# Substitutions in a minibinder against a (2Fe-2S)-binding protein

The target was a (2Fe-2S)-binding protein from an Omnitrophica bacterium.

Target sequence: MIDVVFDPWDLTGKGEEGDSLLEIALEHGIPLQHACGGDAVCSTCAVRVIKGEVALSDMEDLEEETLDKLLPDRTANTRLACQTRIVLESRATLVRVISLEEQRLPSA

Starting binder: SLKMQERTLKIMIRIVEDMEDQVYEDMEELDRELMRMVEENFGGEEEAMAKRMARKILRKRFKEELFGLHAILEALEDELDEVKAQQ

The predicted pose of the binder on its target:
């Protein structure tokens, strides 16, 4: 298993190869938004990958098209959590991501 | 001594982790600068295409660099485990 830390909550989930970042968050009670239910048609599950990119799946065309449409000013390390999967389990790697939606909503 | 080796390996791991953090910071800075240059030199449909191409190149470049650091970290962690097992 690999540790996945979700900012801004600083909460950790455990992931296995094939798990999406969204699945990991939901299984561990981490309140990552997912308005479309993980169908890659919204950007509410968008995260920036701060650490652990080597453990994550490559971006596919559908994900990139959605990001181009909904987040045209995004950074290159922006991913949809529902479309990003663990592809490498290594004790030397920790994944850390930060939710764009929660980062931009400082009402709490 | 084994204790000195353990301490040295822990420090080396910290150094490589700091180098990894620096790669992410460098990527963010280069990303912002490259996007600005694209916006200044392209418009409309050409701008969108240039941004997509630039992002793909950045992701590939930085992932390759991060893989190199990951390999070093794995080697250091393996060595640290071996040293700990000898104590």
């Amino acid at each position: 298993m690999i540790d996945v830390v979700f900012d801004p909550w600083d909460l950790t989930g455990k992931g296995e190869e094939g798990d999406s970042l969204l699945e990991i968050a939901l299984e561990h009670g981490i309140p990552l938004q997912h308005a479309c239910g993980g169908d890659a048609v919204c950007s509410t599950c968008a995260v920036r990958v701060i650490k652990g990119e080597v453990a994550l799946s490559d971006m596919e065309d559908l994900e990139e098209e959605t990001l181009d449409k909904l987040l045209p000013d995004r950074t290159a390390n922006t991913r949809l959590a529902c479309q990003t999967r663990i592809v490498l389990e290594s004790r030397a790697t920790l994944v850390r991501v930060i939710s764009l939606e929660e980062q931009r909503l400082p009402s709490a | 001594s084994l204790k000195m080796q353990e301490r040295t390996l822990k420090i080396m791991i910290r150094i490589v982790e700091d180098m990894e953090d620096q790669v992410y910071e460098d990527m963010e800075e280069l990303d912002r600068e490259l996007m600005r240059m694209v916006e200044e030199n392209f418009g409309g449909e050409e701008e969108a295409m240039a941004k997509r191409m630039a992002r793909k190149i950045l992701r590939k470049r930085f992932k390759e660099e991060l893989f190199g650091l990951h390999a070093i970290l794995e080697a250091l962690e393996d060595e640290l485990d071996e040293v700990k097992a000898q104590q």

All structures and binding outcomes here were predicted in silico from a model's assessment of the interface, and none was measured.

## M27I/L73P

M27I/L73P was predicted to be very harmful relative to the starting design, the first parent. Binder Met27 had rested against target Asn77, and binder Leu73 against target Ala92, but the variant could not be placed reliably. Proline lacks the amide hydrogen a helix needs and may have distorted helix 2, although its effect was not separated from that of Ile27.

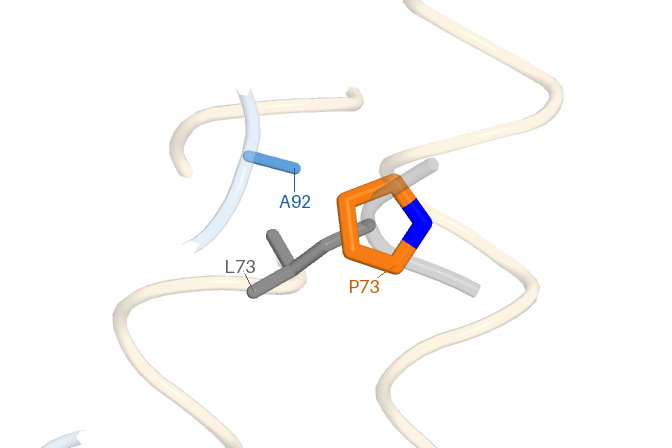
L73P beside target Ala92, with the old side chain gray, the new one orange and target residues blue. Each close-up shows one of several predicted models, with close polar atoms joined by dashes; some don't hold up in repeat predictions, and the text doesn't count them.

## Y24W/R59L

By the score, Y24W/R59L was far inferior to the parent. Binder Tyr24 had lain against target Ile50 and Lys51 and hydrogen-bonded to the Gly52 and Glu53 backbone, while binder Arg59 formed a salt bridge with target Glu64. The variant's binding mode was uncertain. Losing either the hydroxyl or the positive charge could have been costly.

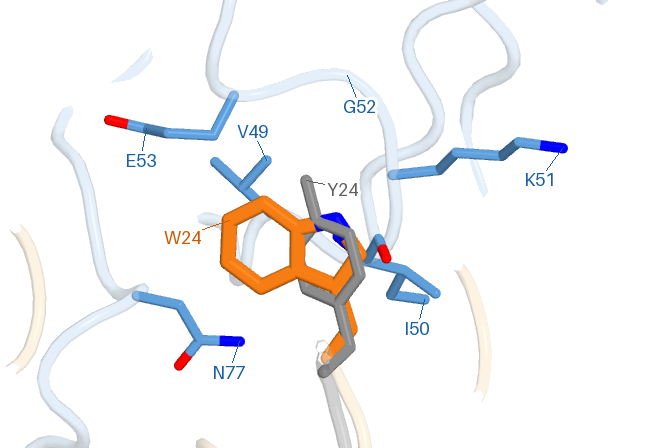
Y24W with target residues Val49 through Glu53 and Asn77.

## R55Y

R55Y was predicted to be deleterious. Like the arginine, binder Tyr55 hydrogen-bonded to the backbone of target Pro72 and Arg74 and packed against Arg74 and Ala76. It also reached Thr75 and removed a positive charge from beside Arg74. Elsewhere, binder Lys63 lost its packing against target Glu53, but the contacts offered no clear explanation for the decline.

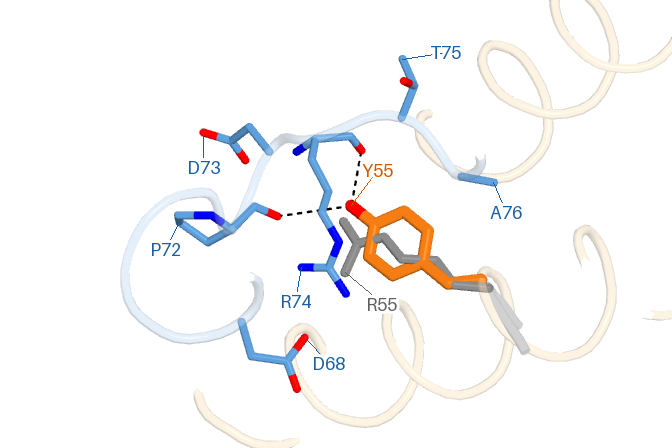
R55Y with target Asp68 and Pro72 through Ala76.

## R52L/E74F

The R52L/E74F variant was inferior by the score. Binder Arg52 had paired with target Asp68, and binder Glu74 had hydrogen-bonded to target Ser90. The model gave no dependable arrangement for the variant, but neither hydrophobic replacement could have reproduced those polar interactions.

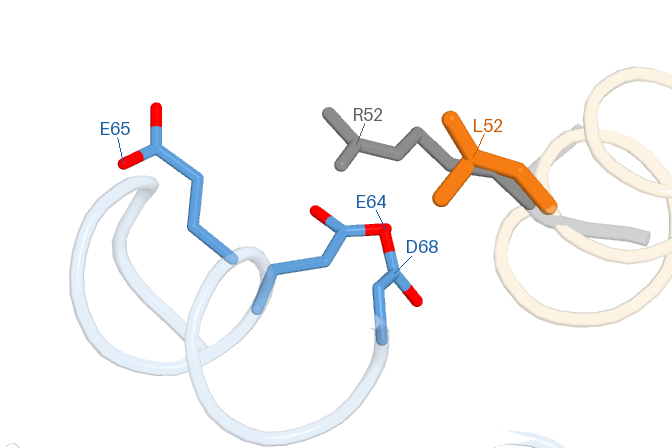
R52L with target Glu64, Glu65 and Asp68.

## Y24W/D31E

Y24W/D31E was predicted to be harmful. In the parent, binder Asp31 touched target Thr75 and hydrogen-bonded to the Ala76 backbone. Glutamate preserved its charge, whereas tryptophan gave up the Tyr24 hydroxyl for a larger ring. That made Trp24 the likelier culprit, though the complex was too uncertain to show it.

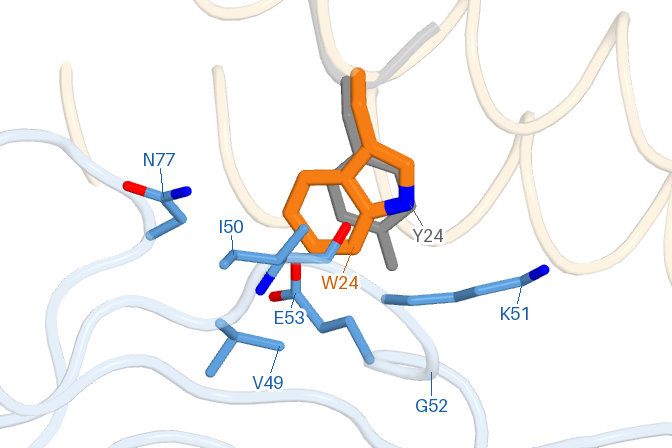
Y24W alongside target Ile50, Lys51, Gly52, Glu53 and their neighbors.

## R52Q/F67E

The prediction for R52Q/F67E was strongly deleterious, and no trustworthy pose emerged. Glutamine removed the charge that binder Arg52 had offered target Asp68. Glutamate put a carboxylate where binder Phe67 had covered target Val54, a nonpolar side chain that could not compensate for the loss of water around a charge. Either might have contributed.

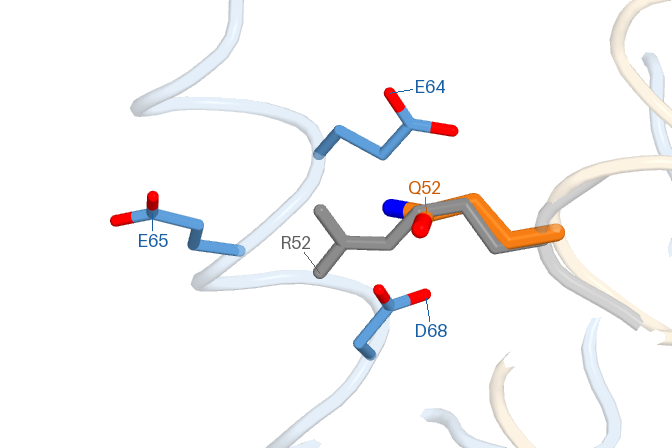
R52Q near target Glu64, Glu65 and Asp68, with the variant superimposed on the parent's pose.

## R59E/L66M

R59E/L66M came out far inferior by the score. Binder Arg59 had packed against target Met59 and Ala76 as well as pairing with Glu64, and binder Leu66 had leaned on target Glu53. The variant's placement was unresolved, but reversing the charge opposite Glu64 seemed more disruptive than exchanging two flexible hydrophobic residues.

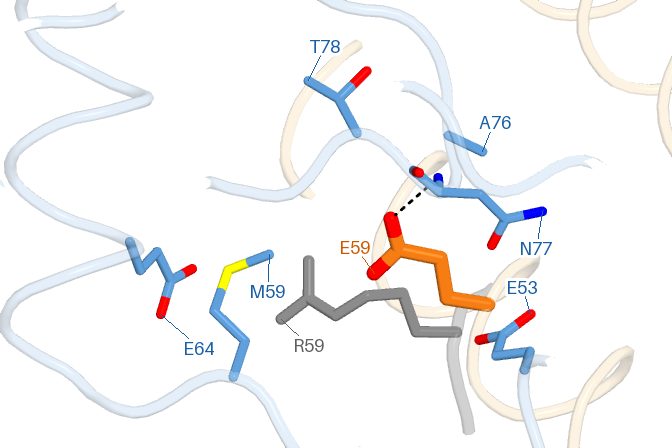
R59E with target Glu53, Met59, Glu64 and Ala76 through Thr78.

## D31E/F67L

D31E/F67L was predicted to be neutral, and the parent was retained. Binder Glu31 kept the hydrogen bond to the target Ala76 backbone and packed against Thr75 and Ala76, although binder Leu58 lost contact with Ala76. Binder Leu67 still covered target Val54, suggesting that an aromatic ring was unnecessary there. Tolerance of Glu31 also added to the earlier suspicion of Trp24.

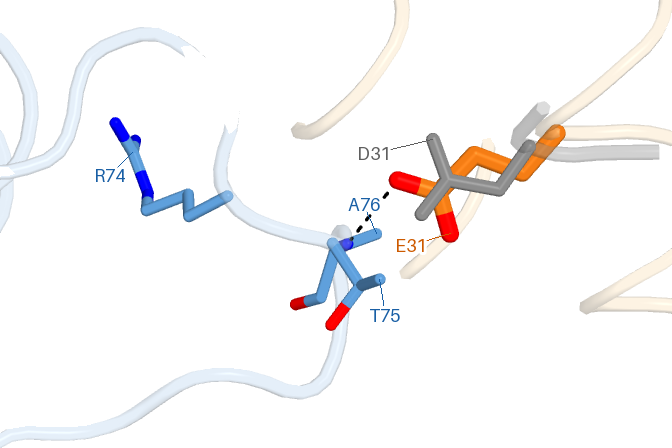
D31E with target Arg74, Thr75 and Ala76.

## Y24R

Y24R was predicted to be beneficial and became the new parent. Where the tyrosine had bonded to the backbone of target Gly52 and Glu53, binder Arg24 bonded to that of Ile50, still packed against Lys51, and added a salt bridge to Glu53. Combining a long hydrogen-bond donor with a complementary charge probably explained the gain. It came despite the loss of two other salt bridges, binder Asp21 to target Lys51 and binder Lys51 to target Asp73.

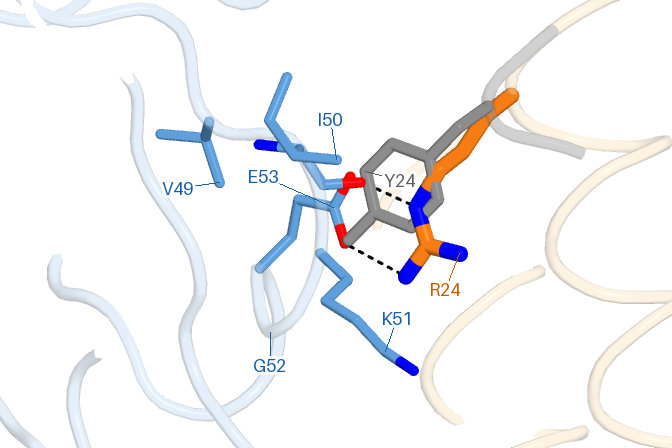
Y24R with target residues Val49 through Glu53.

## R24H/E28Y

Against this new parent, R24H/E28Y was predicted to be very harmful. Binder His24 packed against target Ile50 and Lys51 and bonded to the Gly52 backbone, but the shorter, largely neutral side chain made no salt bridge to Glu53. Binder Tyr28 lay against target Arg48 and Thr75, where the glutamate had only grazed the surface. The added packing may not have repaid the lost ion pair, or Tyr28 may have carried its own cost.

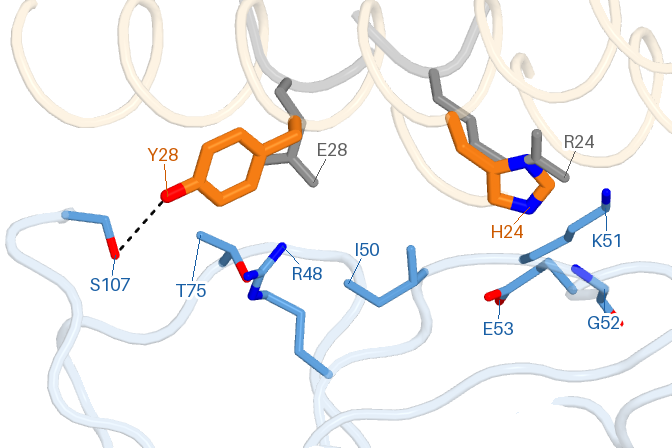
R24H/E28Y with target Arg48, Ile50 through Glu53, Thr75 and Ser107.

## R59Y

R59Y was inferior by the score. Binder Tyr59 found a hydrogen bond to target Arg79 but surrendered the arginine's salt bridge to Glu64 and its packing against Met59. This single substitution, consistent with the earlier pairs containing leucine or glutamate here, suggested that the position needed a long, positive side chain.

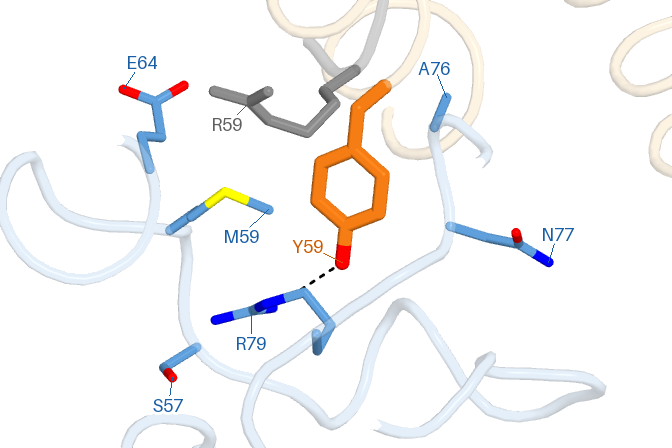
R59Y with target Ser57, Met59, Glu64, Ala76, Asn77 and Arg79.

## R24H/R55Y

A strongly deleterious effect was predicted for R24H/R55Y, which had no well-defined docking position. In this parent, binder Arg24 paired with target Glu53 and binder Arg55 with target Asp68, so two salt bridges were removed together. Both substitutions had already appeared in poorer variants, and their shares could not be separated.

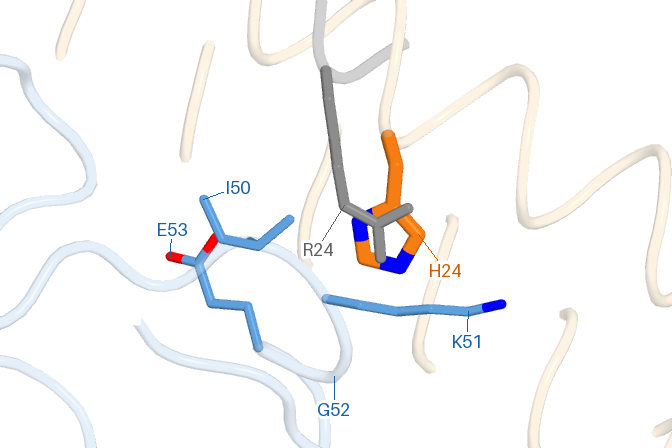
R24H with target Ile50, Lys51, Gly52 and Glu53.

## R55W/K56R

R55W/K56R was superior by the score, and both substitutions were carried forward. Binder Trp55 gave up the arginine's bonds to target Asp68 and the Pro72 backbone, but spread across Arg74, Thr75 and Ala76 without bringing a like charge near Arg74. Binder Lys56 had paired with target Asp61 and Glu64; Arg56 kept the Glu64 bridge and also packed against that residue. Binder Lys51 regained its bridge to target Asp73.

The broad indole may have suited this loop, but tyrosine had touched the same residues in an earlier parent and fared worse. Aromatic packing alone was therefore an incomplete explanation, and neither substitution could be credited individually.

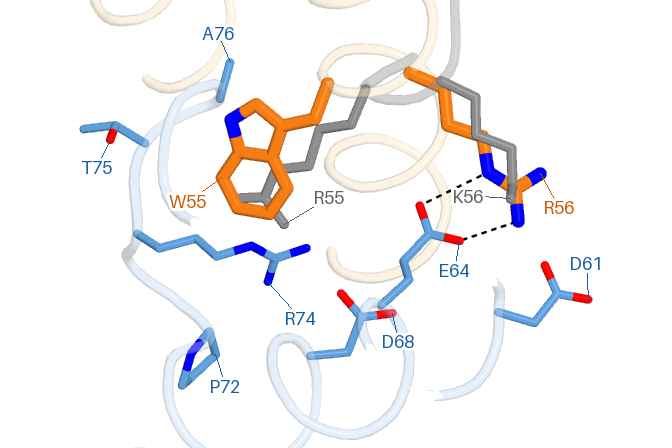
R55W/K56R with target Asp61, Glu64, Asp68, Pro72 and Arg74 through Ala76.

## F67V/E77L

F67V/E77L was predicted to be helpful, making it the next parent. Binder Val67 maintained the phenylalanine's contact with target Val54. Binder Glu77 had only brushed target Arg91, whereas Leu77 packed against Ala92 and made a backbone hydrogen bond with Arg91. Binder His70 exchanged its hydrogen bond to target Thr93 for packing. Replacing a little-used charge with a nonpolar contact plausibly helped, although Val67 could also have contributed.

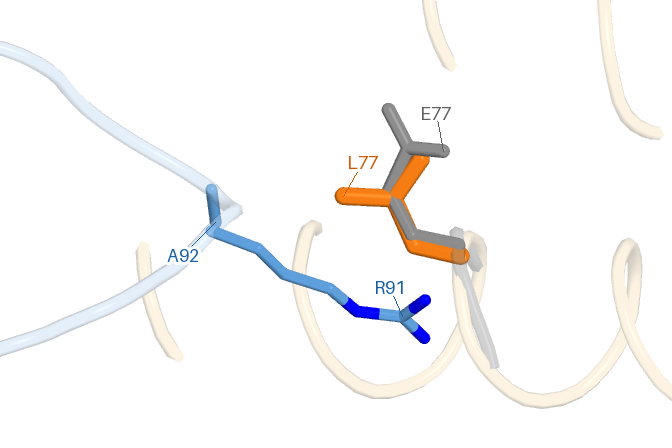
E77L with target Arg91 and Ala92.

## E74R

E74R was predicted to be harmless but offered no advantage, so it was not kept. Binder Arg74 lost the glutamate's hydrogen bond to target Ser90 and only skimmed Ser90 and Ala92, while binder Arg52 gained a bridge to target Glu64. The Ser90 bond thus seemed dispensable in this parent.

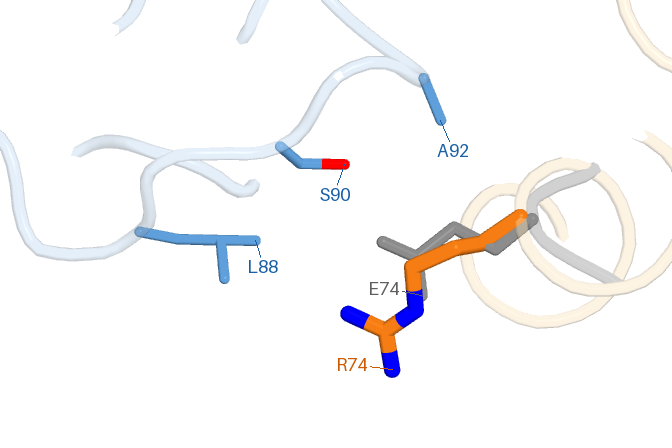
E74R with target Leu88, Ser90 and Ala92.

## E39K

The predicted effect of E39K was neutral, leaving the parent unchanged. Binder Glu39 had sat near the like-charged target Asp73, and lysine turned that repulsion into a salt bridge. Binder Lys51 also gained a bond to the target Pro72 backbone. The contacts did not explain why this brought no benefit, though water can screen surface ion pairs heavily.

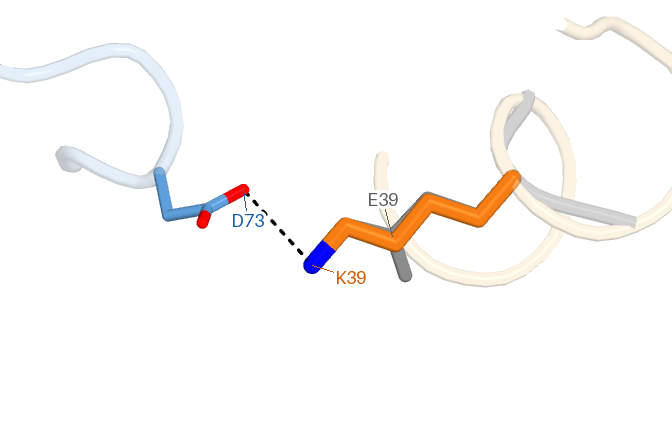
E39K beside target Asp73.

## D31N/R56Y

D31N/R56Y was far inferior by the score. Binder Asn31 preserved the hydrogen bond to the target Ala76 backbone, with its packing shifted from Ala76 to Thr75. Binder Tyr56 made no persistent contact, forfeiting the arginine's packing and salt bridge with target Glu64, although binder Arg52 picked up a bridge to that glutamate. Position 56 looked the likelier cause, but neutralizing Asp31 was not tested alone.

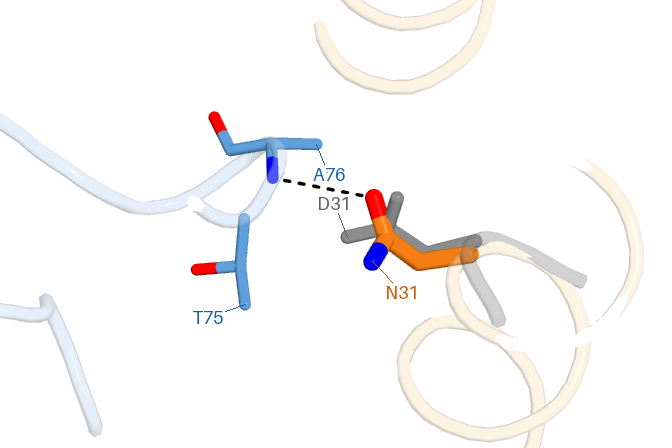
D31N with target Thr75 and Ala76.

## Y24R/R55W/K56R/F67V/E77L

The best design carried Y24R/R55W/K56R/F67V/E77L. It was far superior to the start by the score, and its interface was predicted with confidence.

Final binder: SLKMQERTLKIMIRIVEDMEDQVREDMEELDRELMRMVEENFGGEEEAMAKRMAWRILRKRFKEELVGLHAILEALLDELDEVKAQQ

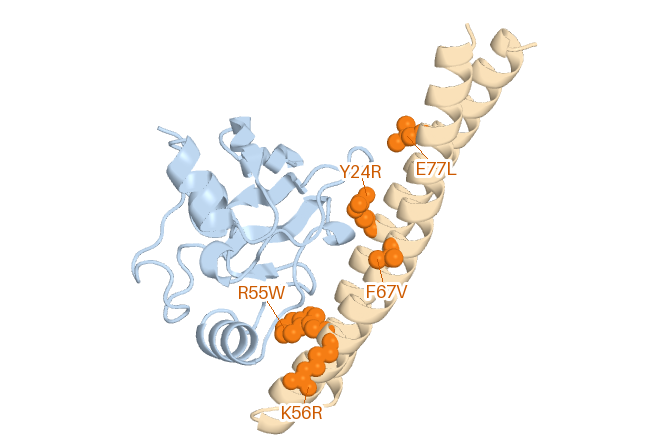
The final complex, with the target pale blue, the binder pale orange and side chains that differ from the start as orange spheres.

## What the predictions favored against this target

The predictions favored positive binder side chains facing the target's acidic residues. The clearest cases were Arg24 opposite Glu53 and Arg59 opposite Glu64, each supported by a single substitution. Arg52 and Arg56 also engaged the target's Glu64/Asp68 patch, though the evidence for them came from paired changes.

Nonpolar packing complemented these charges. Binder Trp55, introduced with Arg56, covered the target's Arg74–Ala76 loop. Leucine or valine sufficed at binder position 67 against target Val54, and binder Leu73 and Leu77 met target Ala92. At binder position 31, aspartate or glutamate maintained the bond to the target Ala76 backbone.

Several binder contacts persisted without being tested: Lys63 with target Asp58, His70 with target Val54 and Leu88, and Asp78 and Asp81 with target Arg91. Charge reversal at binder position 39 or 74 made little predicted difference.

The predictions argued against tyrosine at binder position 55 or 59. Less directly, from paired substitutions, they disfavored removing the positive charge at 52 or 56, tryptophan or histidine at 24, leucine or glutamate at 59, glutamate at 67 and proline within helix 2.